# Fitting a minibinder to a staphylococcal lipoprotein

An exposed sheet poses a chemical problem: its charged and polar groups are already well served by water, and a binder must repay the cost of covering them. This site on a tandem-type lipoprotein from Staphylococcus mixes such groups with tyrosine rings, across several strands and their bordering loops. All effects on binding described here come from predicted structures, and none from a laboratory experiment.

Target sequence: MYKHKKERQLVKDLDKTIFNVYPIKNLEDFYNIEGYKDENFDKQDKGTWYLNSAMNIQRKGEDLKSEGMLLNINRNTKTAKGYYYISSYFTDKHGSQDSSEKRYPVKMVNNKFIITKPVHDNKVKNKIKNFKLFVQYGDFKDLKTNQYSKLGYNPNVPSYTLEYNLNNEENNVKKLREIYNIPTNKKPKLLIEGQSSLDHARVGYKSIEFSFIKRTDETISFTDYVNLQPSNTN

Starting binder: MELKKGEPKYLRIYDKNNRLVLRLKLYQEGDKVKIYIFNPSHTLKSIETVDRKDLDDYLKDEYKDDSIEVI

Co-folded model of the target and the binder:
Amino acid sequence: MYKHKKERQLVKDLDKTIFNVYPIKNLEDFYNIEGYKDENFDKQDKGTWYLNSAMNIQRKGEDLKSEGMLLNINRNTKTAKGYYYISSYFTDKHGSQDSSEKRYPVKMVNNKFIITKPVHDNKVKNKIKNFKLFVQYGDFKDLKTNQYSKLGYNPNVPSYTLEYNLNNEENNVKKLREIYNIPTNKKPKLLIEGQSSLDHARVGYKSIEFSFIKRTDETISFTDYVNLQPSNTN
Amino acid sequence: MELKKGEPKYLRIYDKNNRLVLRLKLYQEGDKVKIYIFNPSHTLKSIETVDRKDLDDYLKDEYKDDSIEVI
Repeated sequence: MYKHKKERQLVKDLDKTIFNVYPIKNLEDFYNIEGYKDENFDKQDKGTWYLNSAMNIQRKGEDLKSEGMLLNINRNTKTAKGYYYISSYFTDKHGSQDSSEKRYPVKMVNNKFIITKPVHDNKVKNKIKNFKLFVQYGDFKDLKTNQYSKLGYNPNVPSYTLEYNLNNEENNVKKLREIYNIPTNKKPKLLIEGQSSLDHARVGYKSIEFSFIKRTDETISFTDYVNLQPSNTN
Repeated sequence: MELKKGEPKYLRIYDKNNRLVLRLKLYQEGDKVKIYIFNPSHTLKSIETVDRKDLDDYLKDEYKDDSIEVI
């Protein structure tokens, strides 16, 4: 096994650059968290944290369904708005791909999701009221970061990719299986992606995927995405 | 780009400021390639289908102002 000196430095710095939002238990804290701003930010724009957590399930012979929460936390206004969504993706009788999506608008106040338009489905209502974004409970402090199965670094972005083979006793996997009915006992792979230069001058998006099944016709995965973006892009 | 039938390939698309703007999953079935287009947050946005022979031209034309990262 060989590892580049630069690759080992990337792995050493994960806690400082990537994992520092896991956990942030109180979503209100994002109003005061700085992130990287590029030329697309107006000078006075503190930015908007874009947070998204979703469960993605496609069993053999079934449509792909994605269900999750999207939240924009605006640091300028100290307001947070988003929606819970349920999406289905299917092939029609002519072989053409189609989709449908239902959105349930929310706001976040005092670390709680508040439904802003009537929801008549009690199951959906309870999912929204009890929902937690992965930033609120994800924690990688016990991850053995040197035991990756895949490592990539692209200095031109800059971007990184890390993959780990996890077991079902890993802390985040246990938490996900407590929160979601994950219809398999298969051990997941963890894919960690993001944007970070080795000198930390540019630290961009963070992306997490727990993949329990990834086949041509069957997918079971949990995904999380975190990024500071200009407040006028939504 | 190289695709193996039955094996998806994943791309990240970055704009001129190196912001992630799309994720792609490429999957070849016969002489066609399905292109699954995702938002950066992993939500599916659309699916396109192109002939395998046209794939490189499609990517070049569609993302001419962007950077394509092969994963």

Each mutant is compared with the parent sequence, meaning the best design up to that point. Replacements are always in the binder.

## The binder's strands and the loop before strand 4

What happens with Y27F and K45L together? Binder Tyr27, on strand 2, rests against target Thr216, while binder Lys45, on strand 4, has no steady partner on the target. The mutant is predicted to bind better and becomes the parent sequence. Phe27 still meets Thr216, and Leu45 makes no lasting contact. Shedding a hydroxyl may make the ring cheaper to bury, but neither replacement can be credited alone.

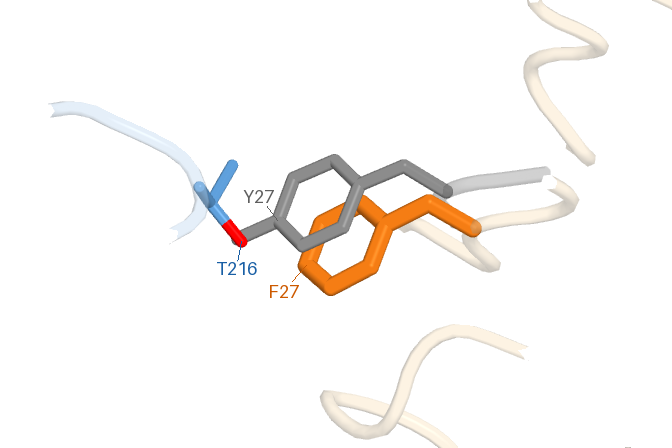
Y27F beside target Thr216, with the old side chain gray, the new one orange and target residues blue. Here and below, any dashes link polar atoms that lie close in one sampled model; the description keeps to bonds found in a majority of the models.

Does L44I matter, where binder Leu44 lies against target Tyr89? Predicted binding is worse. Ile44 keeps that contact, adds a backbone hydrogen bond to Tyr89 and reaches target Leu64, so the contacts do not explain the decline.

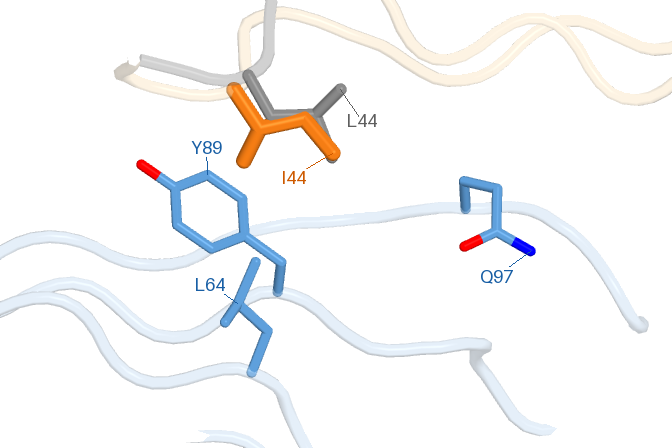
L44I with target Leu64, Tyr89 and Gln97.

## Around the loop after strand 1

What does D15E do at binder Asp15, which has no stable target contact? This mutant is predicted to bind worse. Glu15 grazes target Asn40, and binder Asn17 loses its hydrogen bond to that residue. The longer acid may unsettle the loop.

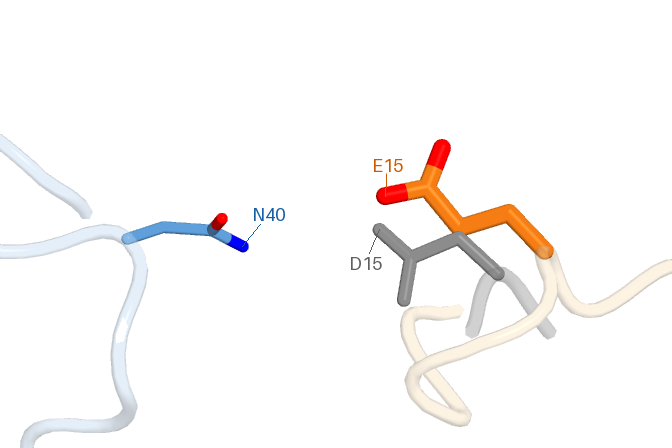
D15E near target Asn40.

How does N18F fare? Binder Asn18 touches target Val157 and hydrogen-bonds to its backbone, while its own backbone bonds to target Gln195. Predicted binding is about the same, and the parent sequence stays. Phe18 loses only the bond to Val157, which may be dispensable or offset by the ring's packing.

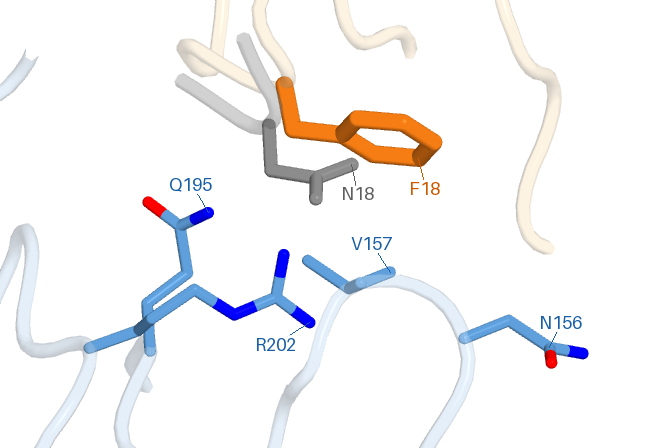
N18F among target Asn156, Val157, Gln195 and Arg202.

What follows from pairing L20M with P40I? Binder Leu20 and Pro40, in separate loops, lean on target Tyr205 and Tyr225 respectively. The pair is predicted to bind far worse. The binder cannot be placed reliably, so its new contacts and each replacement's share of the loss are unknown.

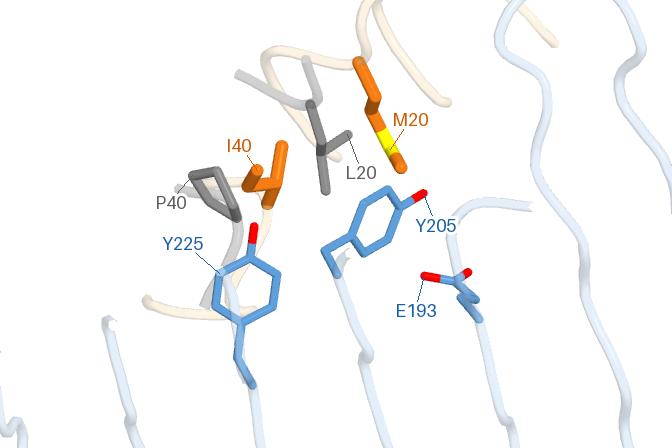
P40I and L20M with target Glu193, Tyr205 and Tyr225.

## Strand 2 and the loop facing the target's tyrosines

What is the effect of K25Q, where binder Lys25 on strand 2 only brushes target Thr216? The mutant is predicted to bind far better, and Gln25 joins Phe27 and Leu45 in the parent sequence. The binder shifts: its Gln25 and Pro8 settle against target Lys214, and its Asn18 bonds to the backbone of target Asn156. Binder Tyr10 leaves Lys214, and hydrogen bonds to target Tyr205 and Asn40 disappear. A neutral side chain probably approaches Lys214 more easily than another positive charge can.

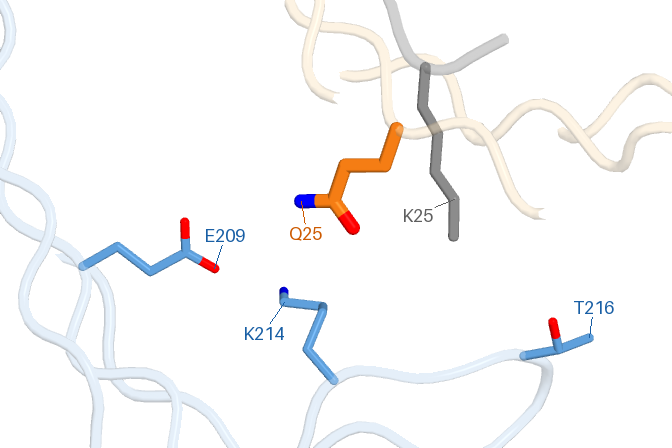
K25Q with target Glu209, Lys214 and Thr216.

How does the loop respond to S41M? Binder Ser41 hydrogen-bonds to target Tyr50 and Asn52 and nestles against target Tyr50 and Tyr225. Binding is predicted to be worse. Met41 touches both rings and bonds to Asn52 through its backbone, but the Tyr50 bond is gone, suggesting that the serine hydroxyl matters.

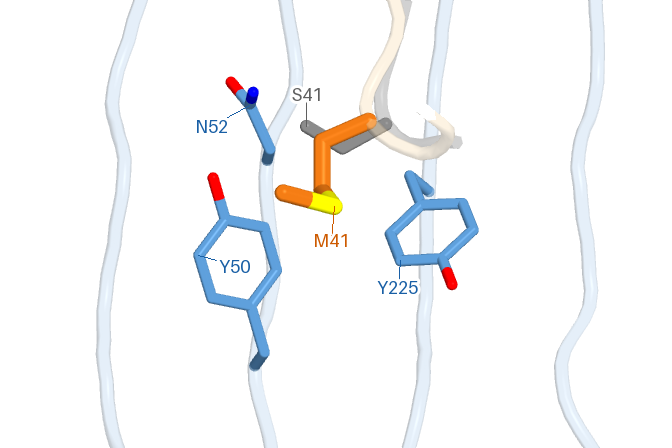
S41M with target Tyr50, Asn52 and Tyr225.

What about S41T at that same serine, together with Y36H on strand 3, where binder Tyr36 hydrogen-bonds to target Asp217? The combination is predicted to bind worse. His36 bonds to target Thr216 instead, and binder Lys34 loses its salt bridge to Asp217. Thr41 keeps the ring contacts but neither hydrogen bond, perhaps because its methyl group misdirects the hydroxyl. Either replacement could be responsible.

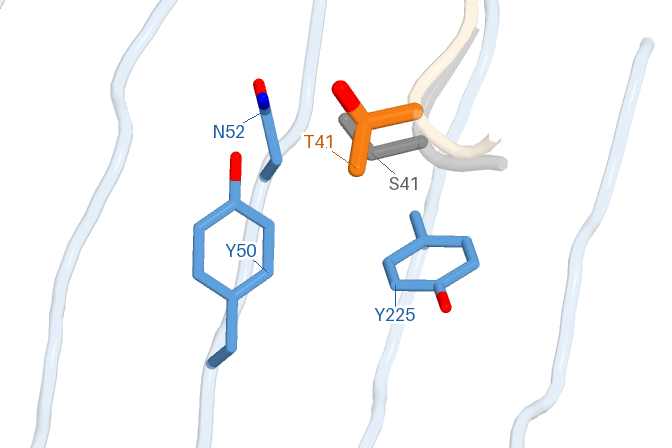
S41T with target Tyr50, Asn52 and Tyr225.

What does H42D change, given that binder His42 hydrogen-bonds to target Ser207 and touches target Thr223? The prediction is for worse binding. Asp42 retains only the Thr223 contact. It may be too short to reach Ser207, and its charge may be costly to bury.

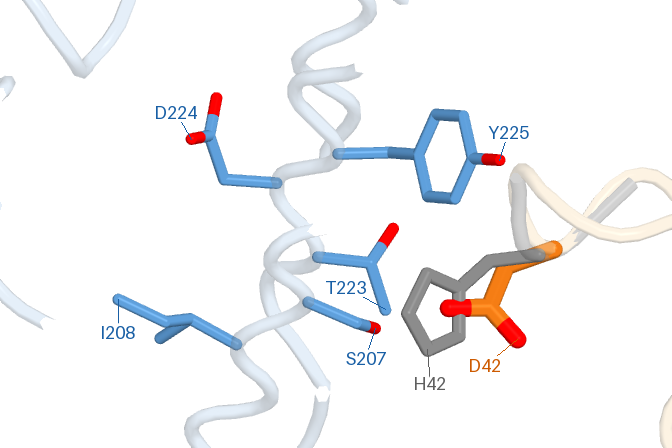
H42D with target Ser207, Ile208, Thr223, Asp224 and Tyr225.

What if Q25Y and S41W bring in aromatic rings? Binder Gln25 lies against target Lys214, and binder Ser41 bonds to target Tyr50 and Asn52. This mutant is predicted to bind far worse. Tyr25 keeps Lys214 and gains a hydrogen bond to target Glu209, while Trp41 touches target Tyr50 and Tyr225 without either of serine's bonds. Their loss fits the other replacements at position 41, although Tyr25 may contribute too.

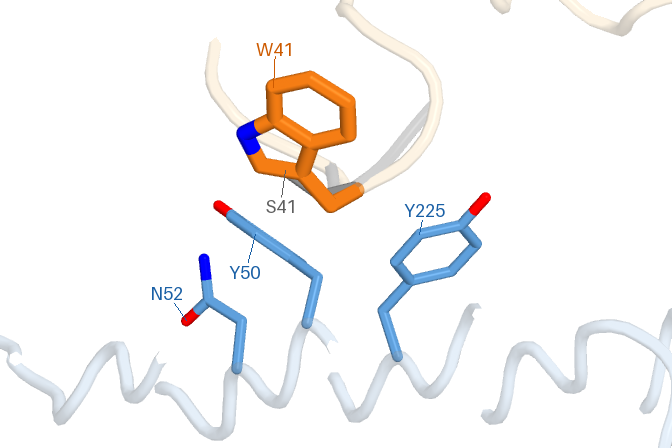
S41W with target Tyr50, Asn52 and Tyr225.

## The target's edge from Lys214 to Asp217

What happens when Q25G removes the binder side chain resting on target Lys214? Far worse binding is predicted. Gly25 has no steady contact, and binder Pro8 and Phe27 also leave Lys214, although binder Tyr10 returns to it. Glutamine seems to support a cluster of contacts, and glycine may also loosen the strand.

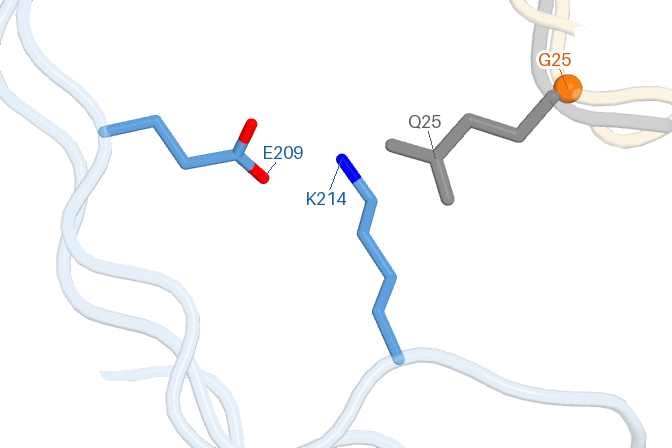
Q25G with target Glu209 and Lys214.

How do Y36K and L44S act together? Binder Tyr36 bonds to target Asp217, and binder Leu44 covers target Tyr89. The mutant is predicted to bind worse. Lys36 bonds to the backbone of target Thr216, while Ser44 scarcely reaches Tyr89. Losing either the Asp217 bond or the nonpolar cover could account for this.

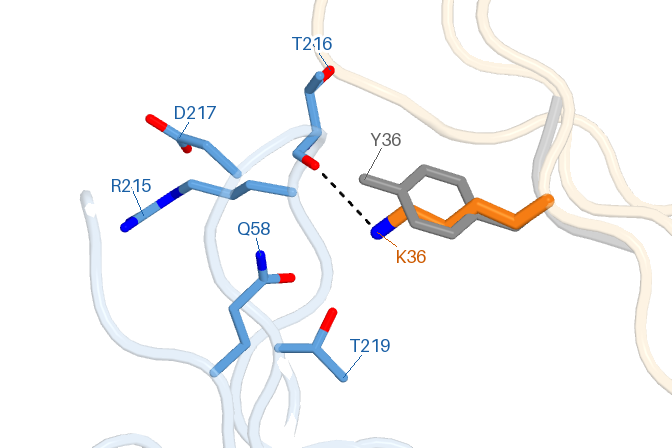
Y36K with target Gln58, Arg215, Thr216, Asp217 and Thr219.

## Around target Glu193 and Tyr205

What comes of N18D with R23K? Binder Asn18 bonds to the backbone of target Asn156, while binder Arg23 forms a salt bridge with target Glu193 and a hydrogen bond with target Ser207. Predicted binding is far worse. In a shifted pose, Asp18 has no steady partner and Lys23 keeps only the salt bridge. Arginine's branched tip may serve two partners better than lysine's amine can, but its effect is not isolated here.

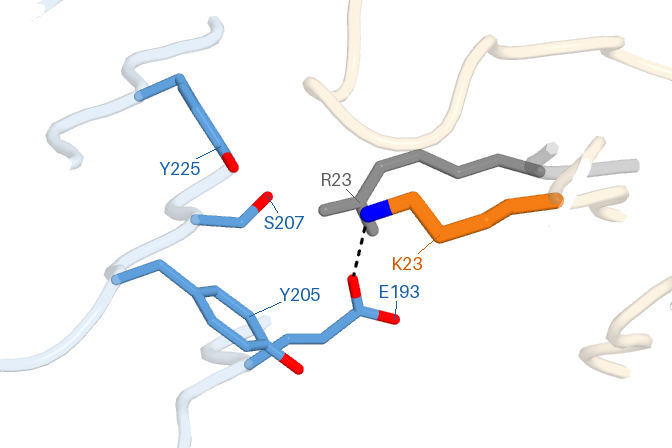
R23K with target Glu193, Tyr205, Ser207 and Tyr225.

And L20Y, where binder Leu20 now only skims target Tyr205? The mutant is predicted to bind far worse. Tyr20 makes fuller contact with Tyr205, but binder Arg23 loses its bond to target Ser207, and binder Asn18 its packing against target Asn156. The ring may make room for itself at its neighbours' expense.

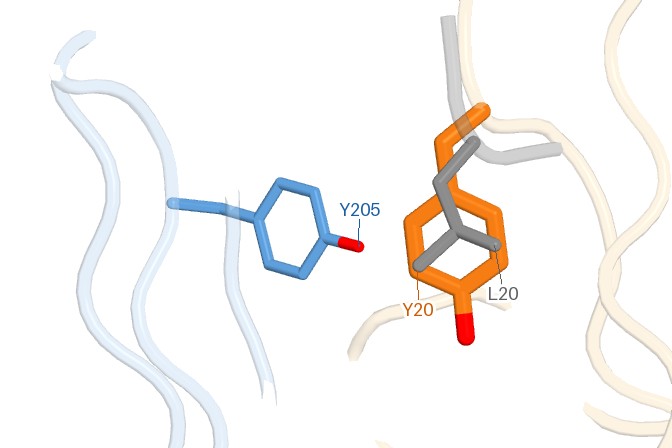
L20Y beside target Tyr205.

## The binder's N-terminal loop and strand 2

Where do P8D and I47N lead? Binder Pro8 sits against target Lys214, and binder Ile47, on strand 4, against target Gln97. Together they are predicted to make binding worse. The pose moves, and Asn47 meets target Leu64. Asp8 forms a salt bridge with target Lys189 and a backbone bond to target Lys150, but lies near the like charge of target Glu163. These new polar contacts apparently fail to repay the lost packing.

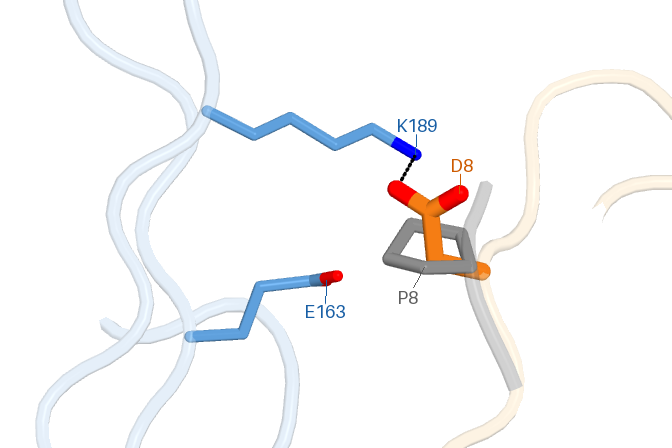
P8D with target Glu163 and Lys189, the old binder laid onto the new pose.

What does P8Q alone do at the proline touching target Lys214? It is predicted to leave binding far worse. Gln8 hardly reaches Lys214, and binder Lys34 and Tyr36 both lose target Asp217. Proline's rigid ring may help position this whole edge.

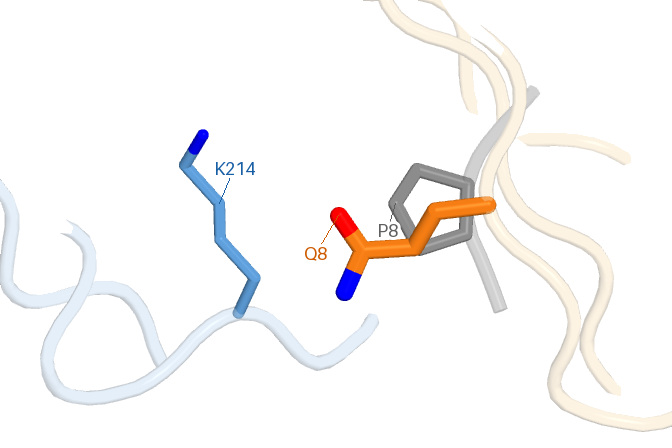
P8Q beside target Lys214.

How does the interface take N18S with F27S? Binder Asn18 engages target Asn156, and binder Phe27 now spans target Lys214, Arg215 and Thr216. The mutant is predicted to bind far worse. Ser18 finds hydrogen bonds with target Val157 and Gln195, while Ser27 merely grazes Thr216. The missing ring is a plausible cause, though the replacements cannot be separated.

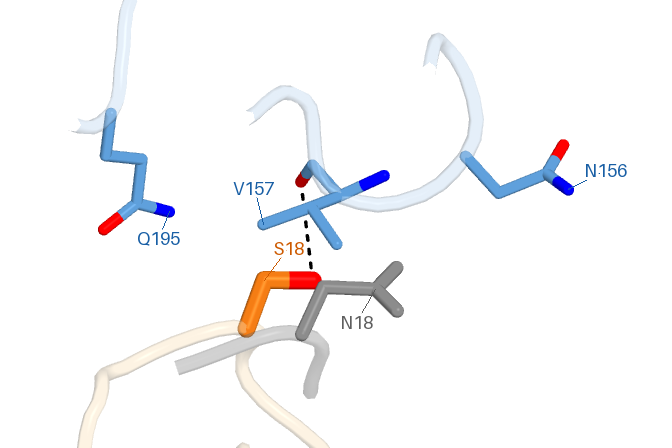
N18S with target Asn156, Val157 and Gln195.

What does F27K do to the ring's contacts with target Lys214, Arg215 and Thr216? Modelled binding is far worse. Lys27 touches Thr216 and bonds to its backbone but misses the other two, and binder Pro8 and Gln25 leave Lys214. A flexible positive chain probably suits this basic stretch less than a broad, neutral ring does.

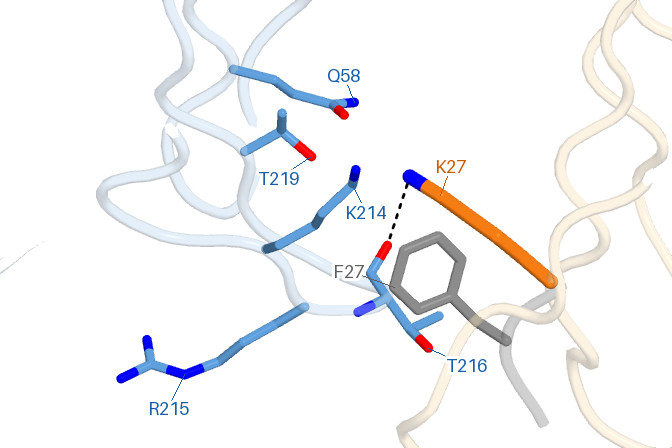
F27K with target Gln58, Lys214, Arg215, Thr216 and Thr219.

## The whole interface

The best design carries K25Q, Y27F and K45L, and is predicted to bind far better than the starting binder, with a confidently modelled interface.

Final binder: MELKKGEPKYLRIYDKNNRLVLRLQLFQEGDKVKIYIFNPSHTLLSIETVDRKDLDDYLKDEYKDDSIEVI

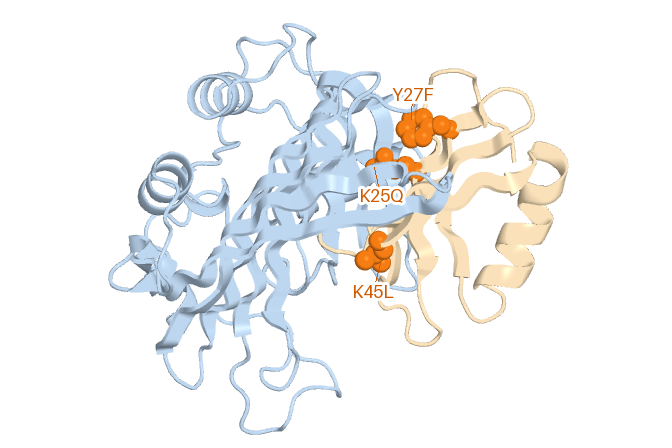
The final complex, with the target pale blue, the binder pale orange and side chains that differ from the start as orange spheres.

The predictions favor uncharged packing against the target's Lys214 to Thr216 stretch, supplied by binder Pro8, Gln25 and Phe27. On the sheet, they favor well-placed polar groups: a small binder Ser41 for target Tyr50 and Asn52, binder His42 for target Ser207, and binder Arg23 for both Ser207 and target Glu193. They also prefer leucine at binder positions 20 and 44, beside target tyrosines. Binder Lys34 and Tyr36 hold target Asp217, though their individual worth is untested.

The changes to avoid, on these predictions, are positive charge at binder positions 25 and 27, glycine at 25, loss of the proline at 8, an acid at 42, and added bulk at 20 or 41. A new contact counts for little here if it costs the contacts around it.